# Reshaping a minibinder for a bacterial DUF3303 protein

The surface this binder covers is a mostly helical patch on a bacterial DUF3303 domain-containing protein, mixing tyrosines and small hydrophobic spots with charged side chains. The 85-residue minibinder meets it mainly through its second and third helices.

Target: MESYMIATPHTAEECKSLVQQVYAMGYLHHFMWGCKADVHCGWAIIEAENEDQARLAVPSLVRNKARVTKLTRFDISDVEPFHRT

Starting design: SLTPKEKAAAQKLLKKRMKKVDAAIEKALKKVSGSPKKMRLIQVRRARFKDRVRGLMREGRLTVDFVEVLAKNALDDFPDVIAMN

Folding the sequences together gives this model.
Amino acid sequence: MESYMIATPHTAEECKSLVQQVYAMGYLHHFMWGCKADVHCGWAIIEAENEDQARLAVPSLVRNKARVTKLTRFDISDVEPFHRT
Amino acid sequence: SLTPKEKAAAQKLLKKRMKKVDAAIEKALKKVSGSPKKMRLIQVRRARFKDRVRGLMREGRLTVDFVEVLAKNALDDFPDVIAMN
């Protein structure tokens, strides 16, 4: 299982319908929204086996526009090579 | 809350949409019969569709609009699963 950030850009007109679809699909509690700040996008972190499966959590209306990014952590050992040149 | 008329309309539409979803599942399973991974994923998406329908019915929130949303997303899942690598 891996962590994925989902970003669902949409139009202001799509906002209500998209929120309703995410609720109907059972994912509303995973999403946070920029719509009240006039940034019409929903964001969620989803656990999935791969990117293709993570993308299936997105309502089909916006699935092809969604950005799905695998999330990883860095630790201190990863940082030291970036500073040694 | 939903009136008896609204509940009856949603259940009538659900019966019609479930037939369409079941037919699409049968067609998709034949198309991916060489891929146990894709077959399992189609069945997972079918199970999720049914679980969300039952959950919304239990909460008294299964509307005609939510039946359409759930059915559309279930039907759109199958081409996306077929197209996965």
């Amino acid at each position: 299982m891996e962590s994925y950030m989902i970003a669902t850009p949409h139009t202001a007109e799509e906002c209500k319908s998209l929120v309703q679809q995410v609720y109907a699909m059972g994912y509303l509690h995973h999403f946070m929204w920029g719509c009240k700040a006039d940034v019409h996008c929903g964001w969620a972190i989803i656990e999935a086996e791969n990117e293709d499966q993570a993308r299936l959590a997105v309502p089909s209306l916006v699935r092809n526009k969604a950005r799905v990014t695998k999330l990883t952590r860095f630790d201190i050992s990863d940082v030291e090579p970036f500073h040694r040149t | 809350s939903l009136t008896p008329k609204e509940k009856a309309a949603a259940q009538k539409l659900l019966k019609k949409r479930m037939k369409k979803v079941d037919a699409a599942i049968e067609k998709a399973l034949k198309k991916v019969s060489g891929s146990p991974k894709k077959m399992r994923l189609i069945q997972v998406r079918r199970a999720r569709f049914k679980d969300r329908v039952r959950g919304l019915m239990r909460e008294g929130r299964l509307t005609v609009d939510f039946v359409e949303v759930l059915a559309k997303n279930a039907l759109d899942d199958f081409p996306d699963v077929i197209a996965m690598n």

All structures and outcomes here are computed predictions, not laboratory measurements. Each variant alters the running best, initially the starting design. Replacements are always in the binder, and the residues they contact belong to the target.

## 1. L70F and K72E

Problem: In helix 3, Leu70 rests against target Ala24, while Lys72 grazes Ser60. Going by predicted binding, would you keep this variant or drop it?

Solution: Drop it; predicted binding suffers. Phe70 still meets Ala24, and Glu72 has no lasting partner. Other contacts with target Gln20 and Tyr23 disappear, perhaps because the bulkier ring shifts the helices.

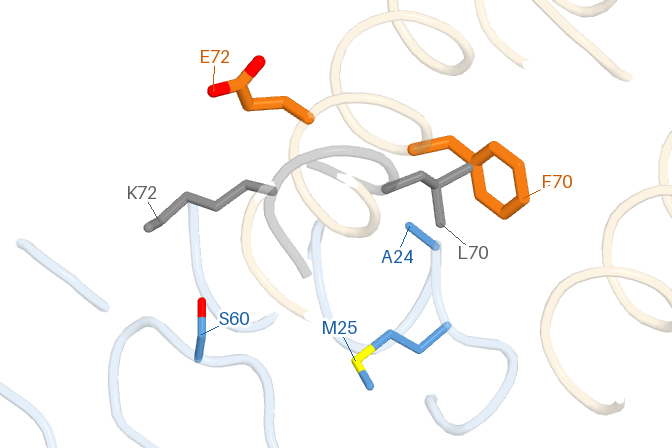
L70F and K72E near Ala24, Met25 and Ser60, with old side chains gray, new ones orange and target residues blue. Throughout, dashed lines are the polar contacts of just the one model drawn; some don't hold up in repeat predictions, and the text doesn't count them.

## 2. L41Q and M84I

Problem: Leu41 in helix 2 touches target Gln53 and Leu56; Met84 in the tail touches Asp52 and Leu56. Does this variant weaken or strengthen the modelled association?

Solution: It weakens it greatly, leaving no reliable placement. Polar glutamine and shorter, branched isoleucine may cover target Leu56 poorly.

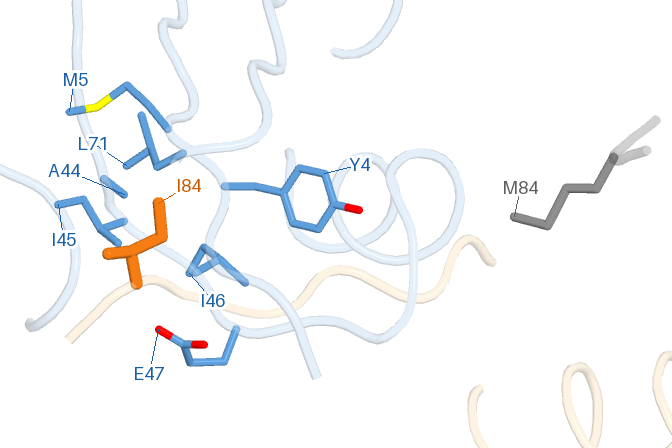
M84I, with the variant overlaid on the earlier pose, near target Tyr4, Met5 and Ile46.

## 3. K72N and N73R

Problem: Lys72 skims target Ser60, while Asn73 hydrogen-bonds to its side chain and backbone and touches Met25. How does this variant fare against the running best?

Solution: Far worse in the prediction, with no convincing pose. Arginine is probably too long to reproduce asparagine's close-range bonds.

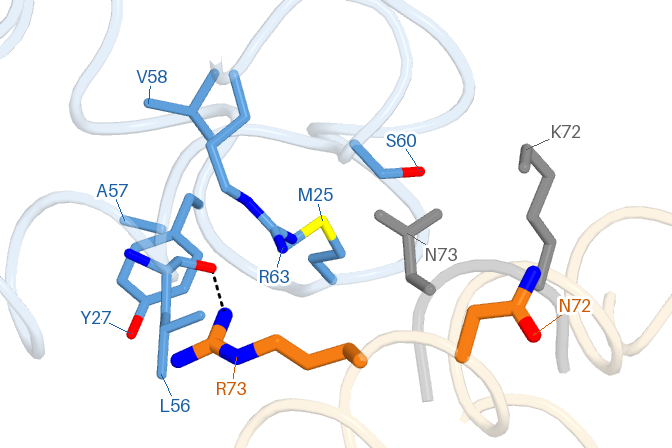
N73R and K72N near target Met25, Ser60 and Arg63.

## 4. R48G and D76S

Problem: Arg48 in helix 2 hydrogen-bonds to target Tyr27 and the Met25 backbone; Asp76 in helix 3 bonds to Ser60. True or false: this variant is predicted to bind more weakly.

Solution: True, by a wide margin, and its position becomes uncertain. Glycine removes the bonding side chain and may loosen the helix, while serine may fall short of Ser60.

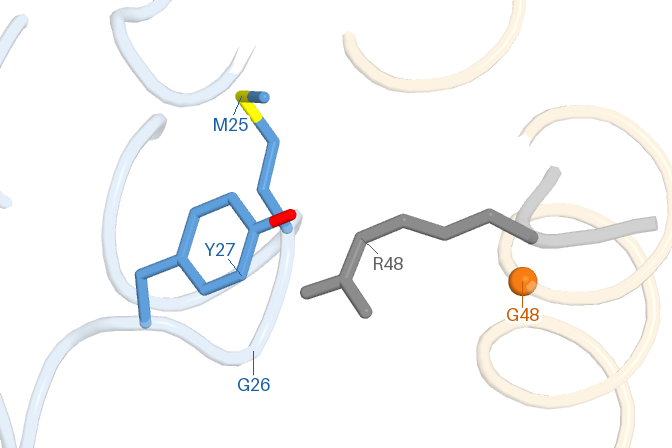
R48G beside target Met25, Gly26 and Tyr27.

## 5. V69I and D77S

Problem: In helix 3, Val69 touches target Gln21, and Asp77 forms a salt bridge with Arg63. Would I regret ordering this variant?

Solution: No, predicted binding improves, and it becomes the running best. Ile69 reaches both Gln20 and Gln21, while Ser77 hydrogen-bonds to Arg63. Binder Arg48 loses its bond to Tyr27, but binder Lys37 and Arg40 form salt bridges with target Asp52 and Glu49. Those bridges also appear in the first variant, so they cannot alone explain the gain.

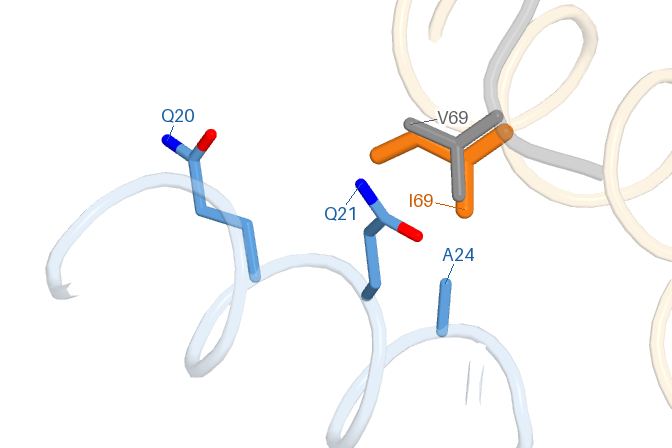
V69I beside target Gln20, Gln21 and Ala24.

## 6. R17Q and R52A

Problem: Arg17 in helix 1 has no regular target contact. Arg52 in helix 2 bonds to the backbone of target Tyr23 and Ala24 and touches Met25 and Gly26. Keep or drop?

Solution: Keep it; modelled binding improves, making this the running best. Gln17 stays out of contact, and Ala52 nestles against Met25. Binder Arg48 regains its Tyr27 bond, binder Leu56 reaches Ala24, and binder Glu59 bonds to Tyr23. Less bulk may let the helix settle, though neither replacement is tested alone.

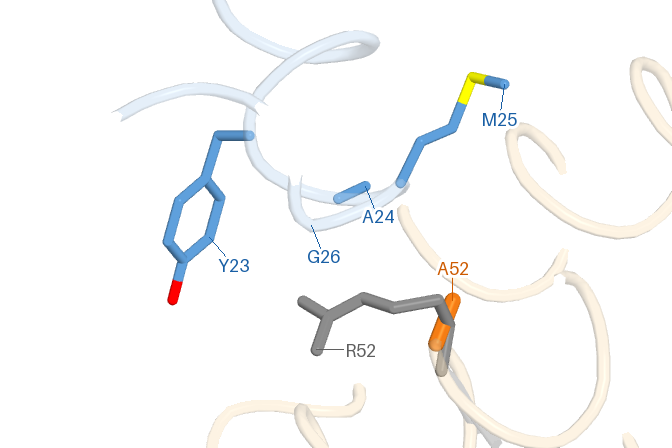
R52A beside target Tyr23, Ala24, Met25 and Gly26.

## 7. L41A and R48K

Problem: Leu41 now covers target Asp52, Gln53 and Leu56, and Arg48 bonds to Tyr27. Is the computed association weaker or stronger?

Solution: Weaker. Ala41 only brushes Gln53 and Leu56, and Lys48 finds no stable partner. Positive charge alone seems insufficient at position 48.

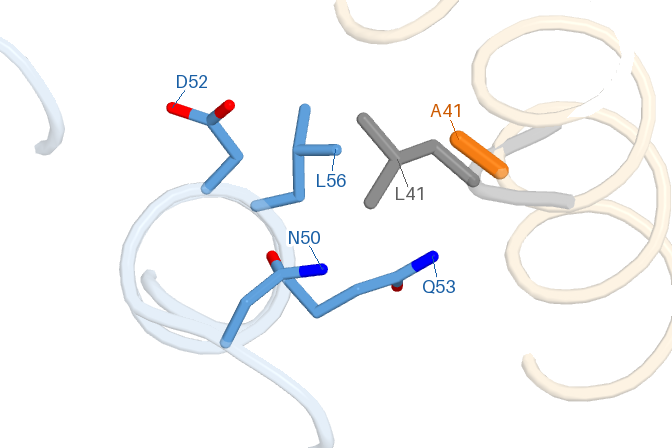
L41A near target Asp52, Gln53 and Leu56.

## 8. L56D and K72L

Problem: Binder Leu56 in helix 2 lies against target Tyr23 and Ala24, while Lys72 makes no consistent contact. How does this variant compare with the running best?

Solution: It is predicted to fare much worse and cannot be placed with confidence. Pressing a carboxylate against that nonpolar patch is the likelier cost.

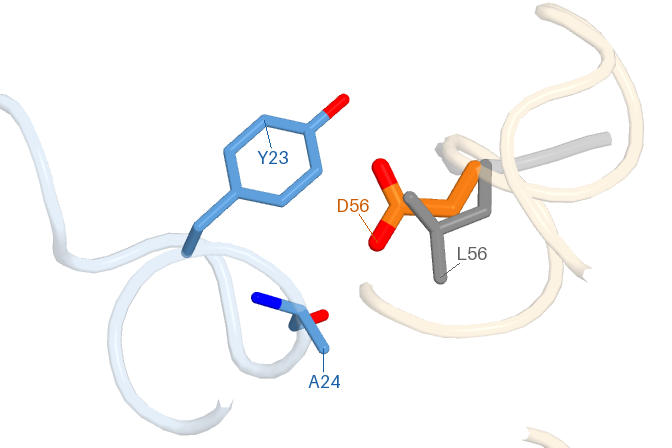
L56D, with the variant overlaid on the earlier pose, beside target Tyr23 and Ala24.

## 9. K37R and L56I

Problem: Lys37 in helix 2 forms a salt bridge with target Asp52, and binder Leu56 covers Tyr23 and Ala24. True or false: predicted binding weakens.

Solution: True, and sharply. Arg37 preserves the bridge, but Ile56 touches only Ala24, and binder Leu70 loses Met25. Shape may matter here as much as hydrophobicity.

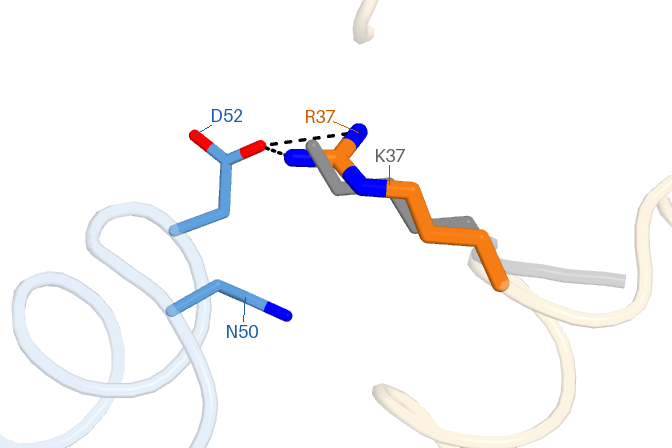
K37R near target Asn50 and Asp52.

## 10. D80W and M84F

Problem: Asp80 in helix 3 pairs with target Arg63, and Met84 touches Asp52 and Leu56. Would I regret this order?

Solution: Probably; expected binding gets worse. Trp80 spreads over target Arg55, Leu56 and Arg63 and bonds to Asn64, while Phe84 retains only Asp52. The added surface apparently cannot repay the lost salt bridge and tail contact.

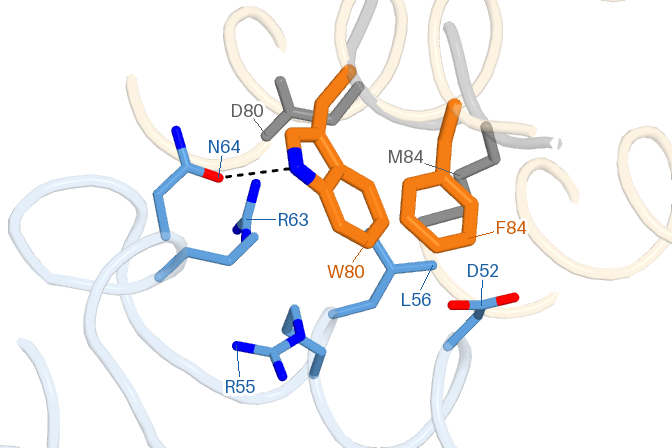
D80W and M84F among target Asp52, Arg55, Leu56, Arg63 and Asn64.

## 11. R48Y and D80L

Problem: Arg48 hydrogen-bonds to target Tyr27, and Asp80 offsets the charge of Arg63. Would you keep or drop this variant?

Solution: Drop it; computed binding suffers badly. Tyr48 touches Met25 and Tyr27 and bonds to the Met25 backbone. Leu80 leans on Arg63, which also loses its bond to binder Ser77. Leaving that charge without polar partners is plausibly expensive.

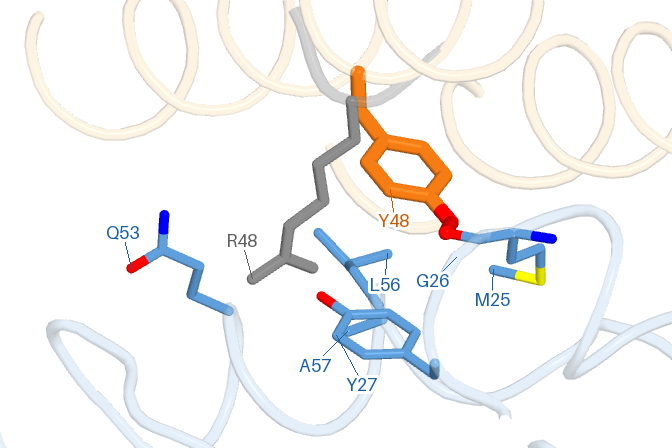
R48Y near target Met25, Gly26 and Tyr27.

## 12. L70F and S77T

Problem: Leu70 now touches target Ala24 and Met25, and Ser77 bonds to Arg63. Does the modelled association weaken or strengthen?

Solution: It weakens greatly. Thr77 keeps the bond, but Phe70 hardly reaches Ala24, and binder Leu56 loses it too. With L70F in a second losing variant, the ring looks a poor fit.

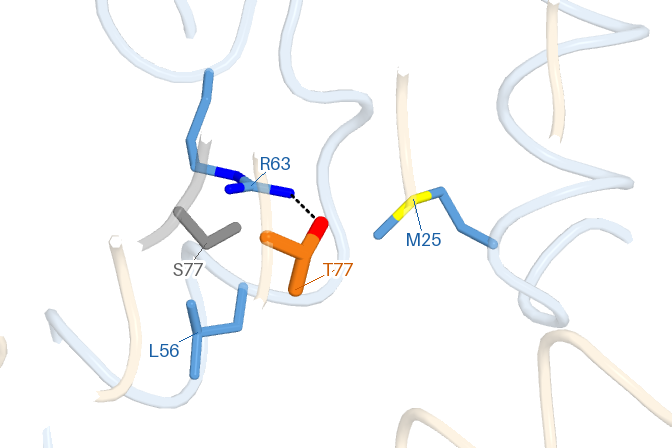
S77T near target Met25, Leu56 and Arg63.

## 13. L41D and R48M

Problem: Leu41 sits against target Asp52, Gln53 and Leu56, and Arg48 bonds to Tyr27. How does this variant fare?

Solution: Far worse, by prediction. Asp41 drops out of contact, perhaps repelled by target Asp52. Met48 touches Tyr27 but cannot supply arginine's hydrogen bond.

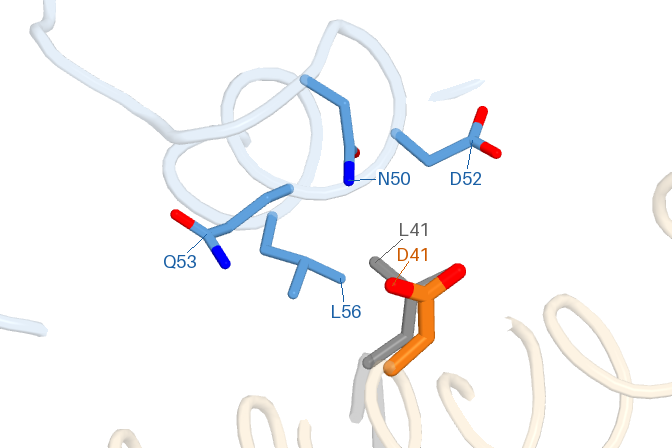
L41D near target Asp52, Gln53 and Leu56.

## 14. N73F and S77Q

Problem: Asn73 now bonds to target Gln21 and Ser60 and touches Met25; Ser77 bonds to Arg63. True or false: this is a weaker binder in the model.

Solution: True, much weaker, with no dependable pose. Phenylalanine cannot make asparagine's bonds, and both larger side chains may crowd the target.

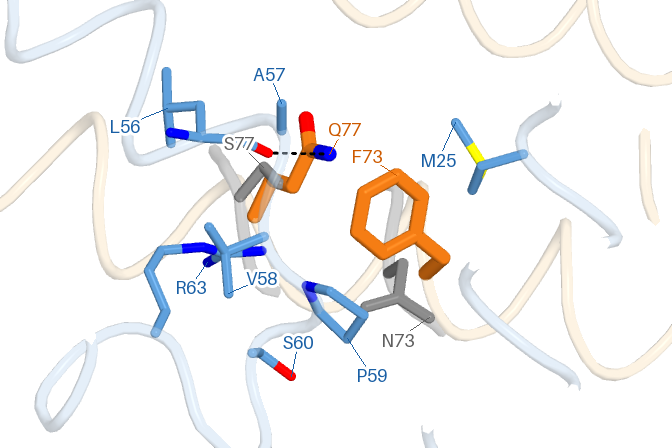
N73F and S77Q near target Met25, Ser60 and Arg63.

## 15. R40N and V81S

Problem: Arg40 in helix 2 pairs with target Glu49, and Val81 in helix 3 touches target Leu56. Is this an order I'd regret?

Solution: Probably; predicted binding falls steeply. Asn40 merely grazes Gln53, Ser81 loses contact, and binder Asp80 loses its bridge to Arg63. This end of the interface seems to loosen.

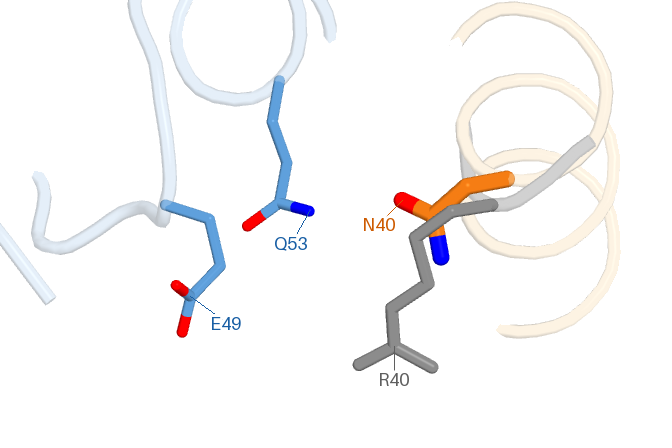
R40N near target Glu49 and Gln53.

## 16. R40F and L56P

Problem: Arg40 forms a salt bridge with target Glu49, and binder Leu56 covers Tyr23 and Ala24. Keep or drop?

Solution: Drop it; modelled binding suffers severely, and no trustworthy pose emerges. Phenylalanine cannot pair with glutamate, and proline probably distorts helix 2.

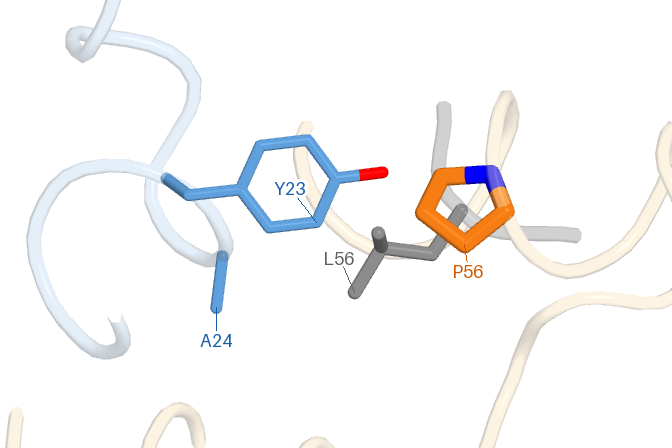
L56P, with the variant overlaid on the earlier pose, beside target Tyr23 and Ala24.

## What this target wants

The overall best is variant 6, carrying R17Q, R52A, V69I and D77S. It is predicted to bind far better than the start, with a confidently modelled interface.

Final design: SLTPKEKAAAQKLLKKQMKKVDAAIEKALKKVSGSPKKMRLIQVRRARFKDAVRGLMREGRLTVDFVEILAKNALDSFPDVIAMN

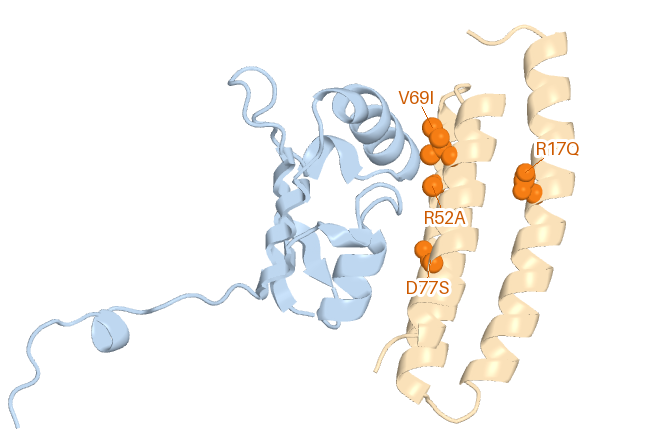
The final complex, with the target pale blue, the binder pale orange and side chains that differ from the start as orange spheres.

Because replacements come in pairs, each preference is an inference. The predictions favor leucines at binder positions 56 and 70 over target Tyr23, Ala24 and Met25, with a small Ala52 and a hydrophobic Ile69 nearby. Binder Leu41, Val81 and Met84 supply nonpolar cover for target Leu56.

Among polar contacts, they favor binder Arg48 against target Tyr27, Asn73 and Asp76 against Ser60, and Ser77 and Asp80 against Arg63. Positive side chains at binder positions 37 and 40 complement target Asp52 and Glu49.

They disfavor charge at binder positions 41 and 56, bulky side chains at 70 and 73, proline within helix 2, and trading salt bridges for hydrophobic surface.